The target was a putative pterin-4-alpha-carbinolamine dehydratase from an unclassified member of the Elusimicrobiota. Its site was a largely helical surface of mixed charged and hydrophobic side chains, and the binder was a nanobody of 123 residues.

Target sequence: MEALKEEEIQEKLRYLPNWKVENNTLVRMQTFPNYLDALEFVYKVGHAAETADHHPDIFMNYKRVTVKYWTHRANGITELDFKMAGIVEKLVTENYHERDAKN

Starting nanobody: QVQLQESGGGLVQAGGSLRLSCTASGRLRFVLYMGWFRQAPGKDREFVAAIDLVVDTTDNAGSVKGRFTISRDNAKNTVYLQMNSLKPEDTAVYYCAAGSSFRRLTLETVDYWGQGTQVTVSS

Here is the predicted structure of the unmutated complex.
């Protein structure tokens, strides 16, 4: 599995506007309405990561969660990192935007 | 707690189709898997199919592969079992199951069971 070139990374990031690259790592930060929502998110990200055998760094500060993905053996960002970022993004949009929109 | 309510069972001729539904309610926040088991008279309860609610991957028992399809409607907390090309040996009580473990759904990892719905396939 090869690290993606900068041009490829920037192209793929266009479809993940809530993600950025810091220090050759994909980074996503999300603040949740309450602690249990953040914990549920961490739990489900952890499950997806374990299922894929490709694990992120996860930082949880009360209601704020930061997810970071890169591929150590490729020394960079790979297609698999973007696949995982897509799964993480789907978890945010399916579970919180839809629920928050119901009034 | 989690409550599971099955529907869609009944009597059908061999070669026919049925669709089972299972709606979940209660404390669903940490449920990771839903699926189906079945129990024929005089036999142990056996795995049929499951879906991972986080990544949407599915798993089917070998005996039903290609004939049964599990799917879900996330908005309604409902999973479905589409059963095609039914055979008399598919006759059983079908149970909805749910699990909160990171491990796949097995008899040992199921946390919640439905009441069961009878499926009878006539020759």
């Amino acid at each position: 599995m090869e690290a993606l070139k900068e041009e490829e990374i920037q192209e793929k990031l266009r479809y993940l506007p809530n993600w950025k690259v810091e220090n050759n790592t994909l980074v996503r930060m999300q603040t949740f309405p309450n602690y249990l929502d953040a914990l549920e998110f961490v739990y489900k990200v952890g499950h997806a990561a374990e299922t894929a055998d490709h694990h992120p760094d996860i930082f949880m500060n009360y209601k704020r969660v930061t997810v970071k993905y890169w591929t150590h053996r490729a020394n960079g960002i790979t297609e698999l990192d973007f696949k995982m970022a897509g799964i993480v993004e789907k978890l945010v949009t399916e579970n919180y935007h839809e629920r928050d929109a119901k009034n | 707690q989690v409550q599971l309510q099955e529907s869609g069972g009944g009597l059908v001729q061999a070669g026919g189709s049925l669709r089972l539904s299972c709606t979940a309610s209660g404390r669903l926040r940490f449920v990771l898997y839903m699926g189906w088991f079945r129990q024929a008279p005089g036999k142990d309860r056996e795995f049929v199919a499951a879906i991972d609610l986080v990544v949407d991957t599915t798993d089917n028992a070998g005996s039903v592969k290609g004939r049964f399809t599990i799917s879900r409607d996330n908005a309604k907390n409902t999973v479905y079992l589409q059963m095609n090309s039914l055979k008399p040996e598919d006759t059983a009580v079908y149970y909805c199951a749910a699990g909160s473990s990171f491990r796949r759904l097995t008899l040992e990892t199921v946390d919640y069971w439905g009441q069961g719905t009878q499926v009878t396939v006539s020759s």

Residues were numbered sequentially along each chain, not by an antibody convention. All structures and effects on binding were computed rather than measured.

Initially, CDR1 lay across target Leu36, Asp37, Glu40, Tyr43 and His47. CDR2 reached target Lys44, His47, Ala48, Lys90 and Leu91, while CDR3 met target Tyr43 and His47. Each mutant was made from, and compared with, the running best, at first this starting design.

The Y33K change in CDR1 was predicted to hurt binding. Binder Tyr33 had rested against target His47, and the mutant could not be placed reliably. A flexible cation may have been a poor substitute for an aromatic ring beside the histidine.

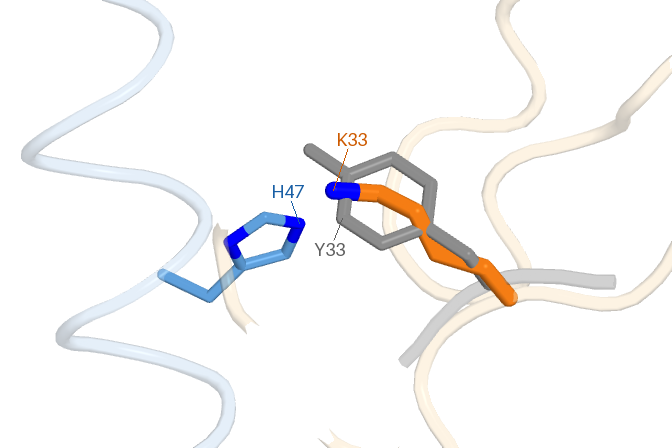
Y33K beside target His47, with the old side chain in gray, the new in orange and target residues in blue. Dashes in these pictures mark polar contacts in a single prediction; a bond that most other predictions lack is treated as absent in the text.

L32D with Y33V was of interest because it impaired predicted binding. Binder Leu32 had touched target Tyr43 and His47, sharing the latter with binder Tyr33. No dependable complex emerged. Burying a carboxylate against these rings could be costly, but either mutation might have been responsible.

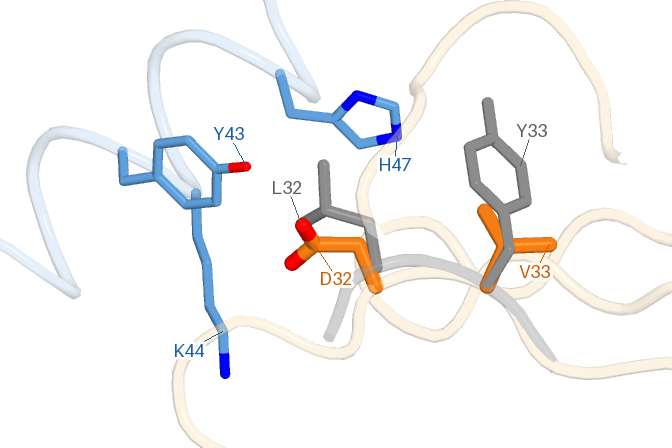
L32D and Y33V, overlaid on the earlier pose, with target Tyr43, Lys44 and His47.

When F30W and D52E were introduced into the running best, predicted binding declined. Binder Phe30 had lain against target Glu40 and Tyr43, and binder Asp52 had hydrogen-bonded to target His47. Both mutations preserved chemistry while adding size, which suggested a problem of fit, although the mutant's placement was uncertain.

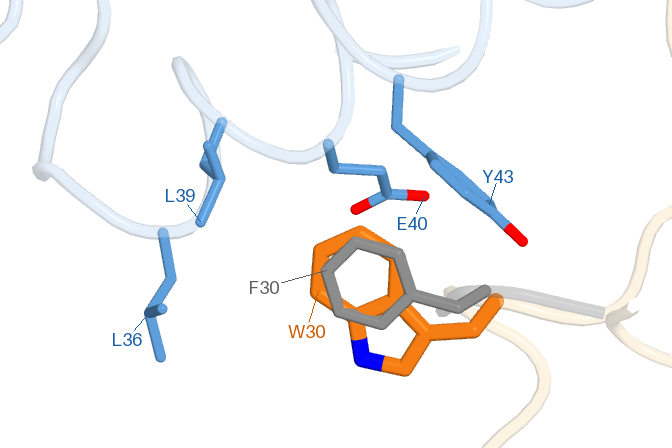
F30W with target Leu36, Leu39, Glu40 and Tyr43.

The mutant carrying F102Q and R103P in CDR3 was predicted to bind better and became the running best. Binder Phe102 had contacted target Tyr43 and His47; the glutamine hydrogen-bonded to that histidine and lay against both it and target Glu50. Binder residue 103 made no lasting contact in either form. The new polar interaction or a stiffer loop could have explained the gain.

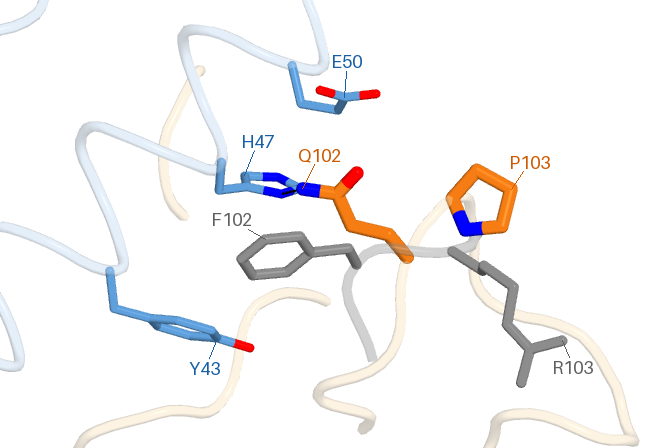
F102Q and R103P with target Tyr43, His47 and Glu50.

Under R29L and V55F, computed binding was worse. Binder Arg29 had formed salt bridges with target Asp37 and Glu40 and a hydrogen bond to the backbone of target Leu36, while binder Val55 had touched target Ala48. Without a reliable mutant structure, lost polar contacts could not be distinguished from crowding by the phenylalanine.

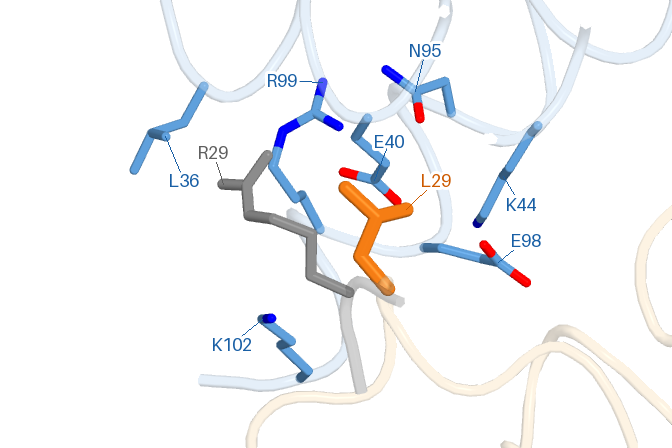
R29L, overlaid on the earlier pose, with target Leu36, Glu40, Lys44, Asn95, Glu98, Arg99 and Lys102.

The combined R29F and Q102P change greatly helped predicted binding and was carried forward. Binder Phe29 kept the packing against target Leu36 and Glu40, shedding the arginine's polar bonds and its proximity to the like-charged target Lys102. Binder Pro102 only grazed target Tyr43 and His47. The nanobody shifted, so that its Arg27 took over the salt bridges to target Asp37 and Glu40 and its Phe30 reached target Leu39. This rearrangement may have underlain the gain, which could not be assigned to either mutation alone.

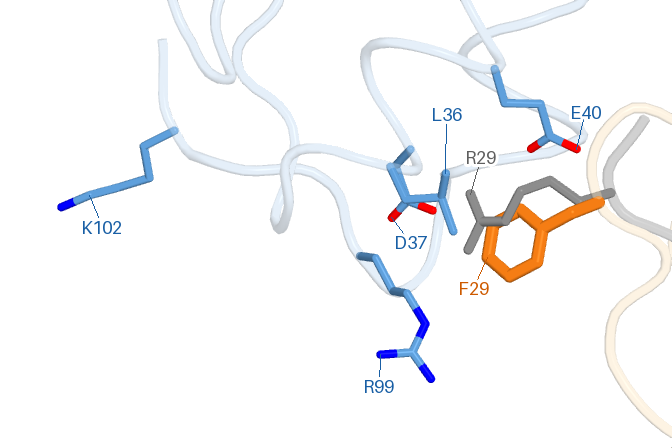
R29F with target Leu36, Asp37, Glu40, Arg99 and Lys102.

F29W merited attention because it improved predicted binding, and it was retained. The tryptophan kept the contacts with target Leu36 and Glu40 and extended to target Asp37. Its broader ring probably covered more of the helix, outweighing a lost hydrogen bond between the backbone of binder Val31 and target Lys44.

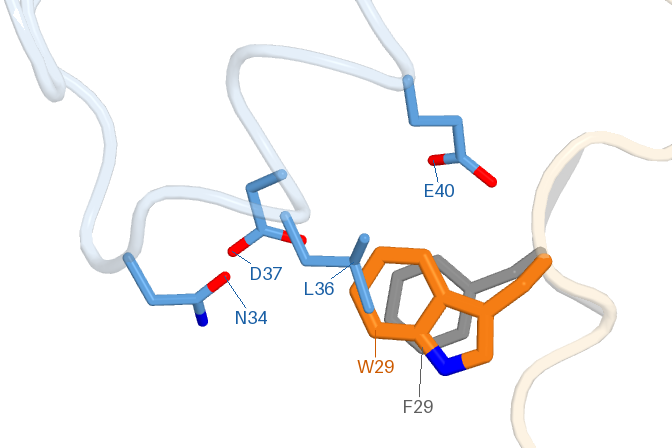
F29W with target Asn34, Leu36, Asp37 and Glu40.

When F30T was introduced, modelled binding declined sharply. Binder Phe30 had by now settled against target Leu36, Leu39, Glu40 and Tyr43. A short, polar, beta-branched side chain presumably suited this largely nonpolar patch poorly, though the mutant gave no trustworthy structure.

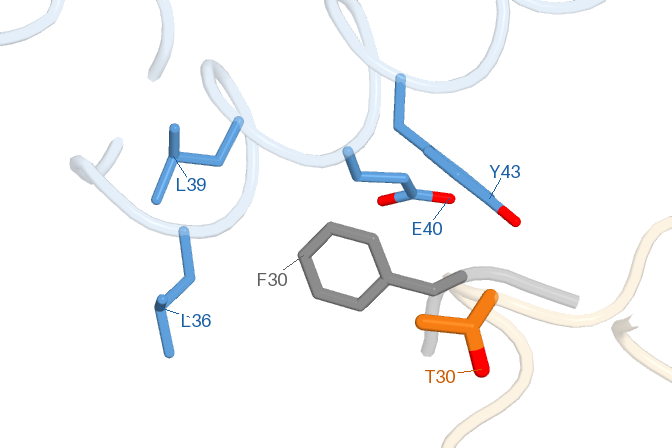
F30T with target Leu36, Leu39, Glu40 and Tyr43.

The L32P mutant was predicted to bind far worse, and its orientation was unresolved. Binder Leu32 had packed against target Tyr43 and His47. Proline, which restricts the backbone and lacks an amide hydrogen, may have both removed that packing and distorted CDR1.

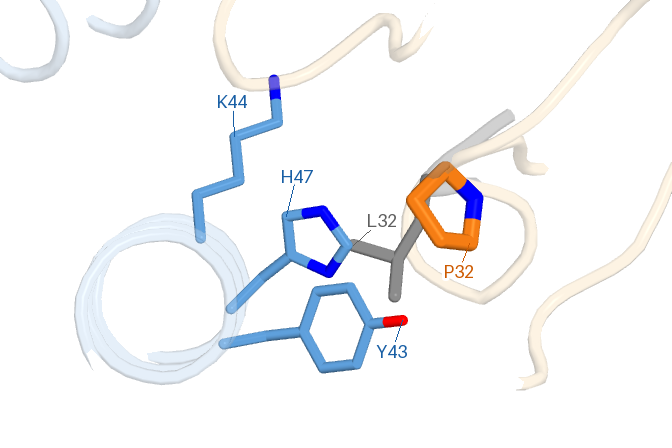
L32P with target Tyr43, Lys44 and His47.

Under F30G and Y33H, predicted binding was worse. Binder Gly30 kept the backbone hydrogen bond to target Glu40 but none of the ring's packing, and binder His33, like the tyrosine, scarcely met target His47. Binder Trp29 exchanged its packing against target Leu36 and Asp37 for contact with target Leu39 and a hydrogen bond to the target Leu36 backbone, apparently without making up the loss.

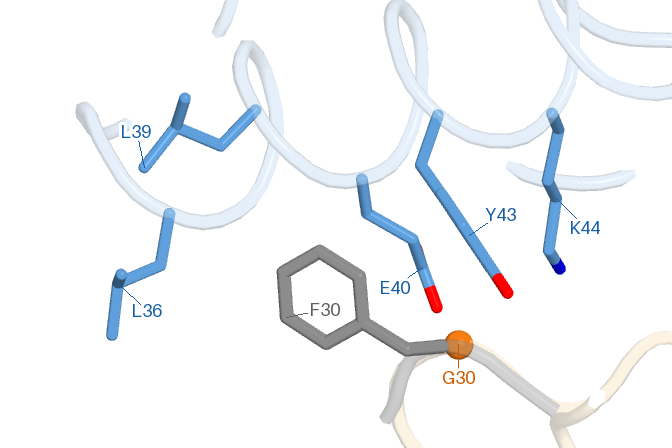
F30G with target Leu36, Leu39, Glu40, Tyr43 and Lys44.

The F30L change hurt computed binding. Leucine preserved the backbone hydrogen bond and the contacts with target Glu40 and Tyr43 but fell short of target Leu36 and Leu39, while binder Trp29 lost target Asp37. Hydrophobicity alone thus seemed insufficient without the reach of the phenyl ring.

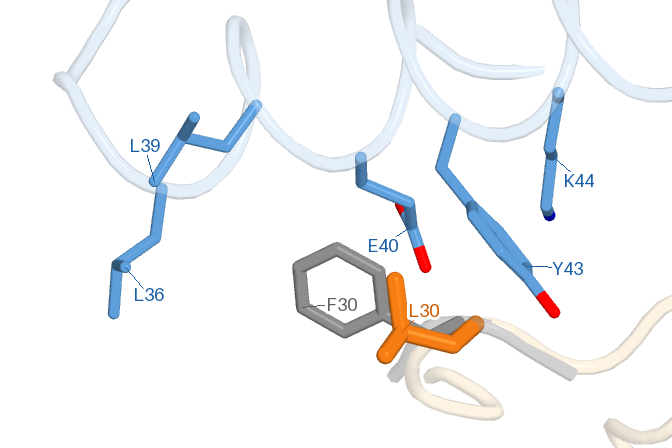
F30L with target Leu36, Leu39, Glu40, Tyr43 and Lys44.

L32F with D56E merited attention because it severely impaired predicted binding. Binder Leu32 had sat against target Tyr43 and His47, and binder Asp56 had formed a salt bridge with target Lys90. Either larger side chain might have spoiled the fit, but no credible arrangement was obtained to show which.

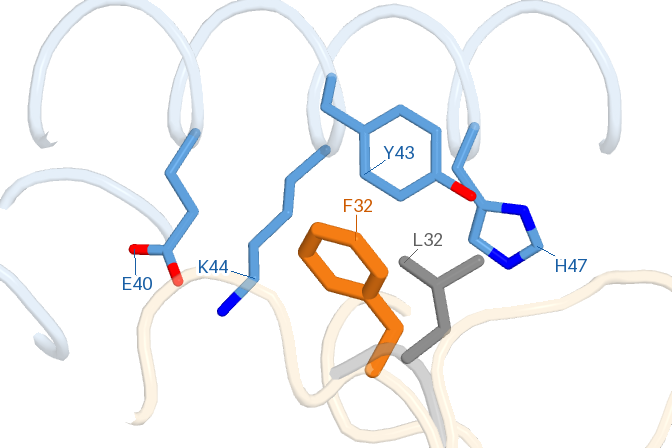
L32F, overlaid on the earlier pose, with target Glu40, Tyr43, Lys44 and His47.

When V55R and D56G were introduced into CDR2, predicted binding fell steeply, leaving the new contacts undefined. The pair replaced a compact neighbour of target Ala48 with a long cation and removed the acidic partner of target Lys90. Local attraction may thereby have turned into repulsion.

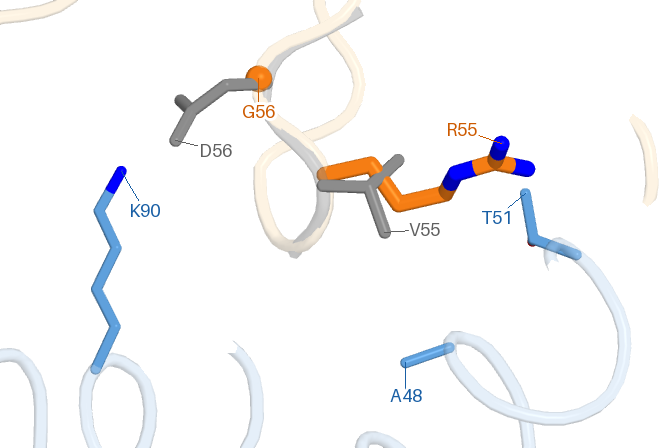
V55R and D56G, overlaid on the earlier pose, with target Ala48, Thr51 and Lys90.

The mutant carrying V31I and Y33F was predicted to bind about as well and was not adopted. Binder Val31 had brushed target Lys44, and the isoleucine made similarly faint contact with it and target Glu40. Binder Phe33 met target His47 more fully than the tyrosine had, without net benefit for the pair. The tyrosine hydroxyl appeared dispensable.

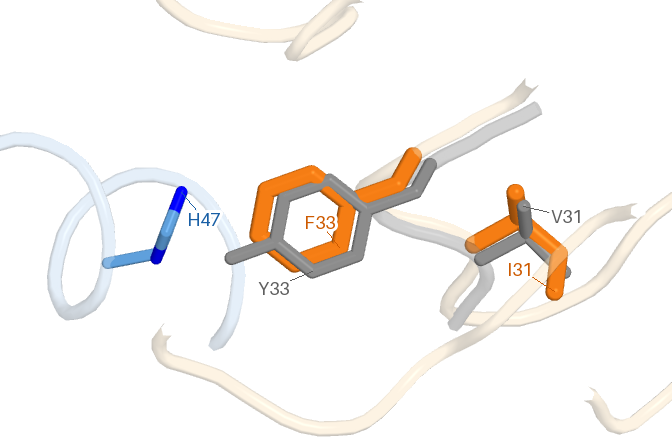
V31I and Y33F with target His47.

Under R27Y and V54I, computed binding was far worse, and no binding mode was established. Tyrosine could not reproduce the salt bridges from binder Arg27 to target Asp37 and Glu40. Binder Val54 had nestled among target Lys44, His47, Ala48 and Leu91, where added bulk might also have been costly.

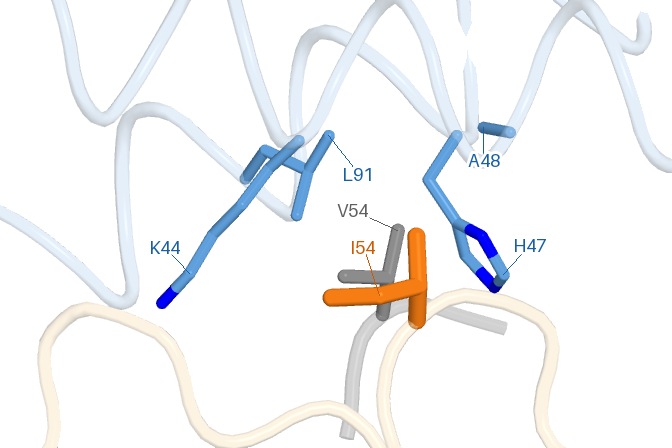
V54I with target Lys44, His47, Ala48 and Leu91.

The combined W29F and L32V change greatly hurt predicted binding. Binder Phe29 lost target Leu36 and Asp37, keeping only Glu40, and binder Phe30 lost target Leu36 and Leu39. Binder Val32 still touched target Tyr43 and His47. Because phenylalanine at position 29 had earlier reached target Leu36, the shorter valine probably contributed by changing how the loop sat.

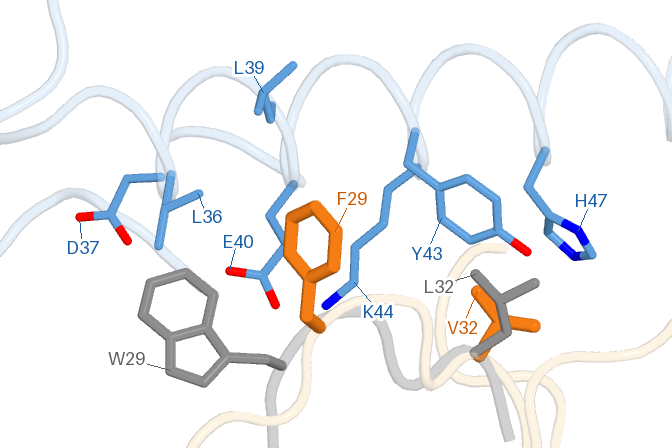
W29F and L32V with target Leu36, Asp37, Leu39, Glu40, Tyr43, Lys44 and His47.

S100N in CDR3 was of interest because it impaired modelled binding. Serine and asparagine both hydrogen-bonded through their backbone to target Tyr43, and binder Arg27 was no longer near the like-charged target Arg99. The contacts did not explain the decline.

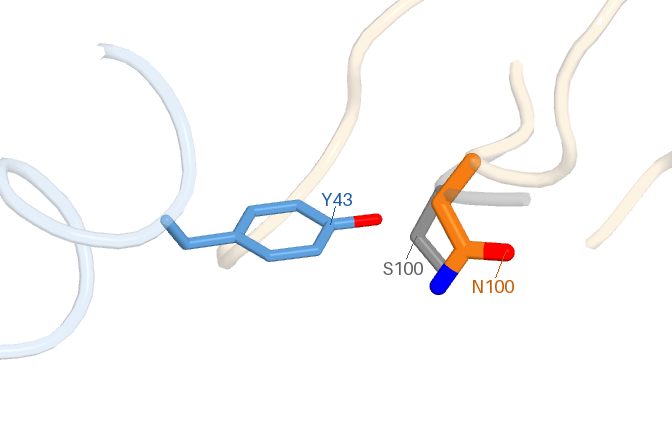
S100N with target Tyr43.

When Y33R was introduced, predicted binding declined. Old and new side chains alike only skimmed target His47, so direct contacts offered little explanation. Together with Y33K, the result suggested that long cationic side chains were unsuited to this position.

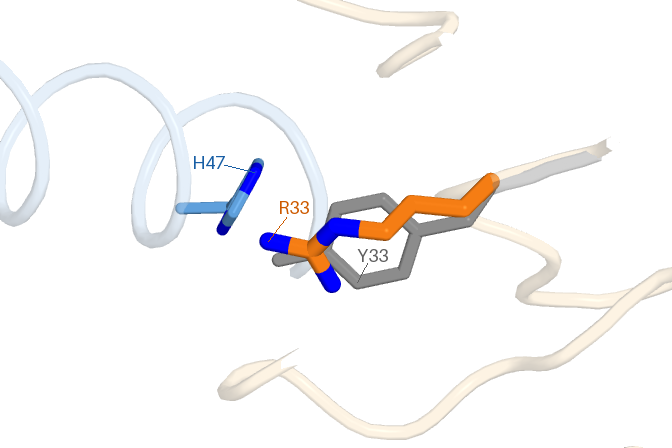
Y33R with target His47.

The mutant carrying F30G and S100P was predicted to bind far worse and could not be positioned with confidence. Glycine removed the ring that had covered target Leu36, Leu39, Glu40 and Tyr43, while proline may have disturbed the backbone hydrogen bond from binder residue 100 to that tyrosine.

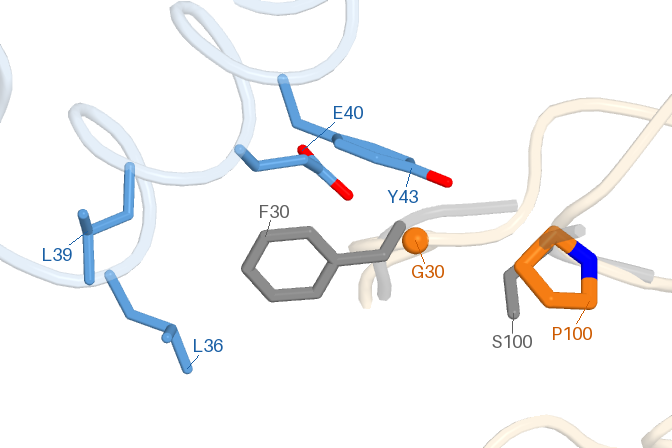
F30G and S100P, overlaid on the earlier pose, with target Leu36, Leu39, Glu40 and Tyr43.

The best design overall was the one obtained with F29W. It differed from the start by R29W, F102P and R103P, had a confidently modelled interface and was predicted to bind far better.

Final nanobody: QVQLQESGGGLVQAGGSLRLSCTASGRLWFVLYMGWFRQAPGKDREFVAAIDLVVDTTDNAGSVKGRFTISRDNAKNTVYLQMNSLKPEDTAVYYCAAGSSPPRLTLETVDYWGQGTQVTVSS

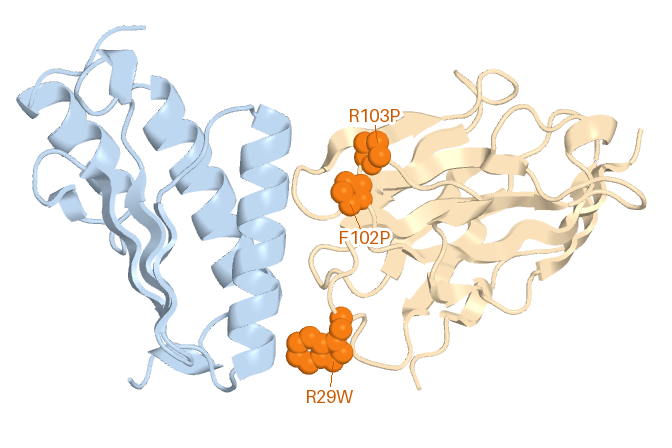
The final complex, with the target in pale blue, the binder in pale orange and side chains differing from the start as orange spheres.

Taken together, the predictions favored a binder whose CDR1 supplied both charge and hydrophobic cover: Arg27 facing target Asp37 and Glu40, a broad aromatic Trp29 over target Leu36, Phe30 spanning target Leu36, Leu39 and Tyr43, and Leu32 against target Tyr43 and His47. Single mutations supported the choices at binder positions 29, 30 and 32 most directly.

In CDR2, the favored design kept compact valines at 54 and 55 near target Ala48, with aspartates at 52 and 56 for target His47 and Lys90, although these were only tested in paired mutations. CDR3 held target Tyr43 through the backbone of binder Ser100 and accommodated prolines at 102 and 103 with little direct contact. Framework Arg72 and Lys76 met target Glu94 but were never varied. The predictions disfavored smaller side chains at binder position 30, proline at 32, lysine or arginine at 33 and asparagine at 100, and, less certainly, bulkier CDR2 residues or the loss of charge at 27 or 56.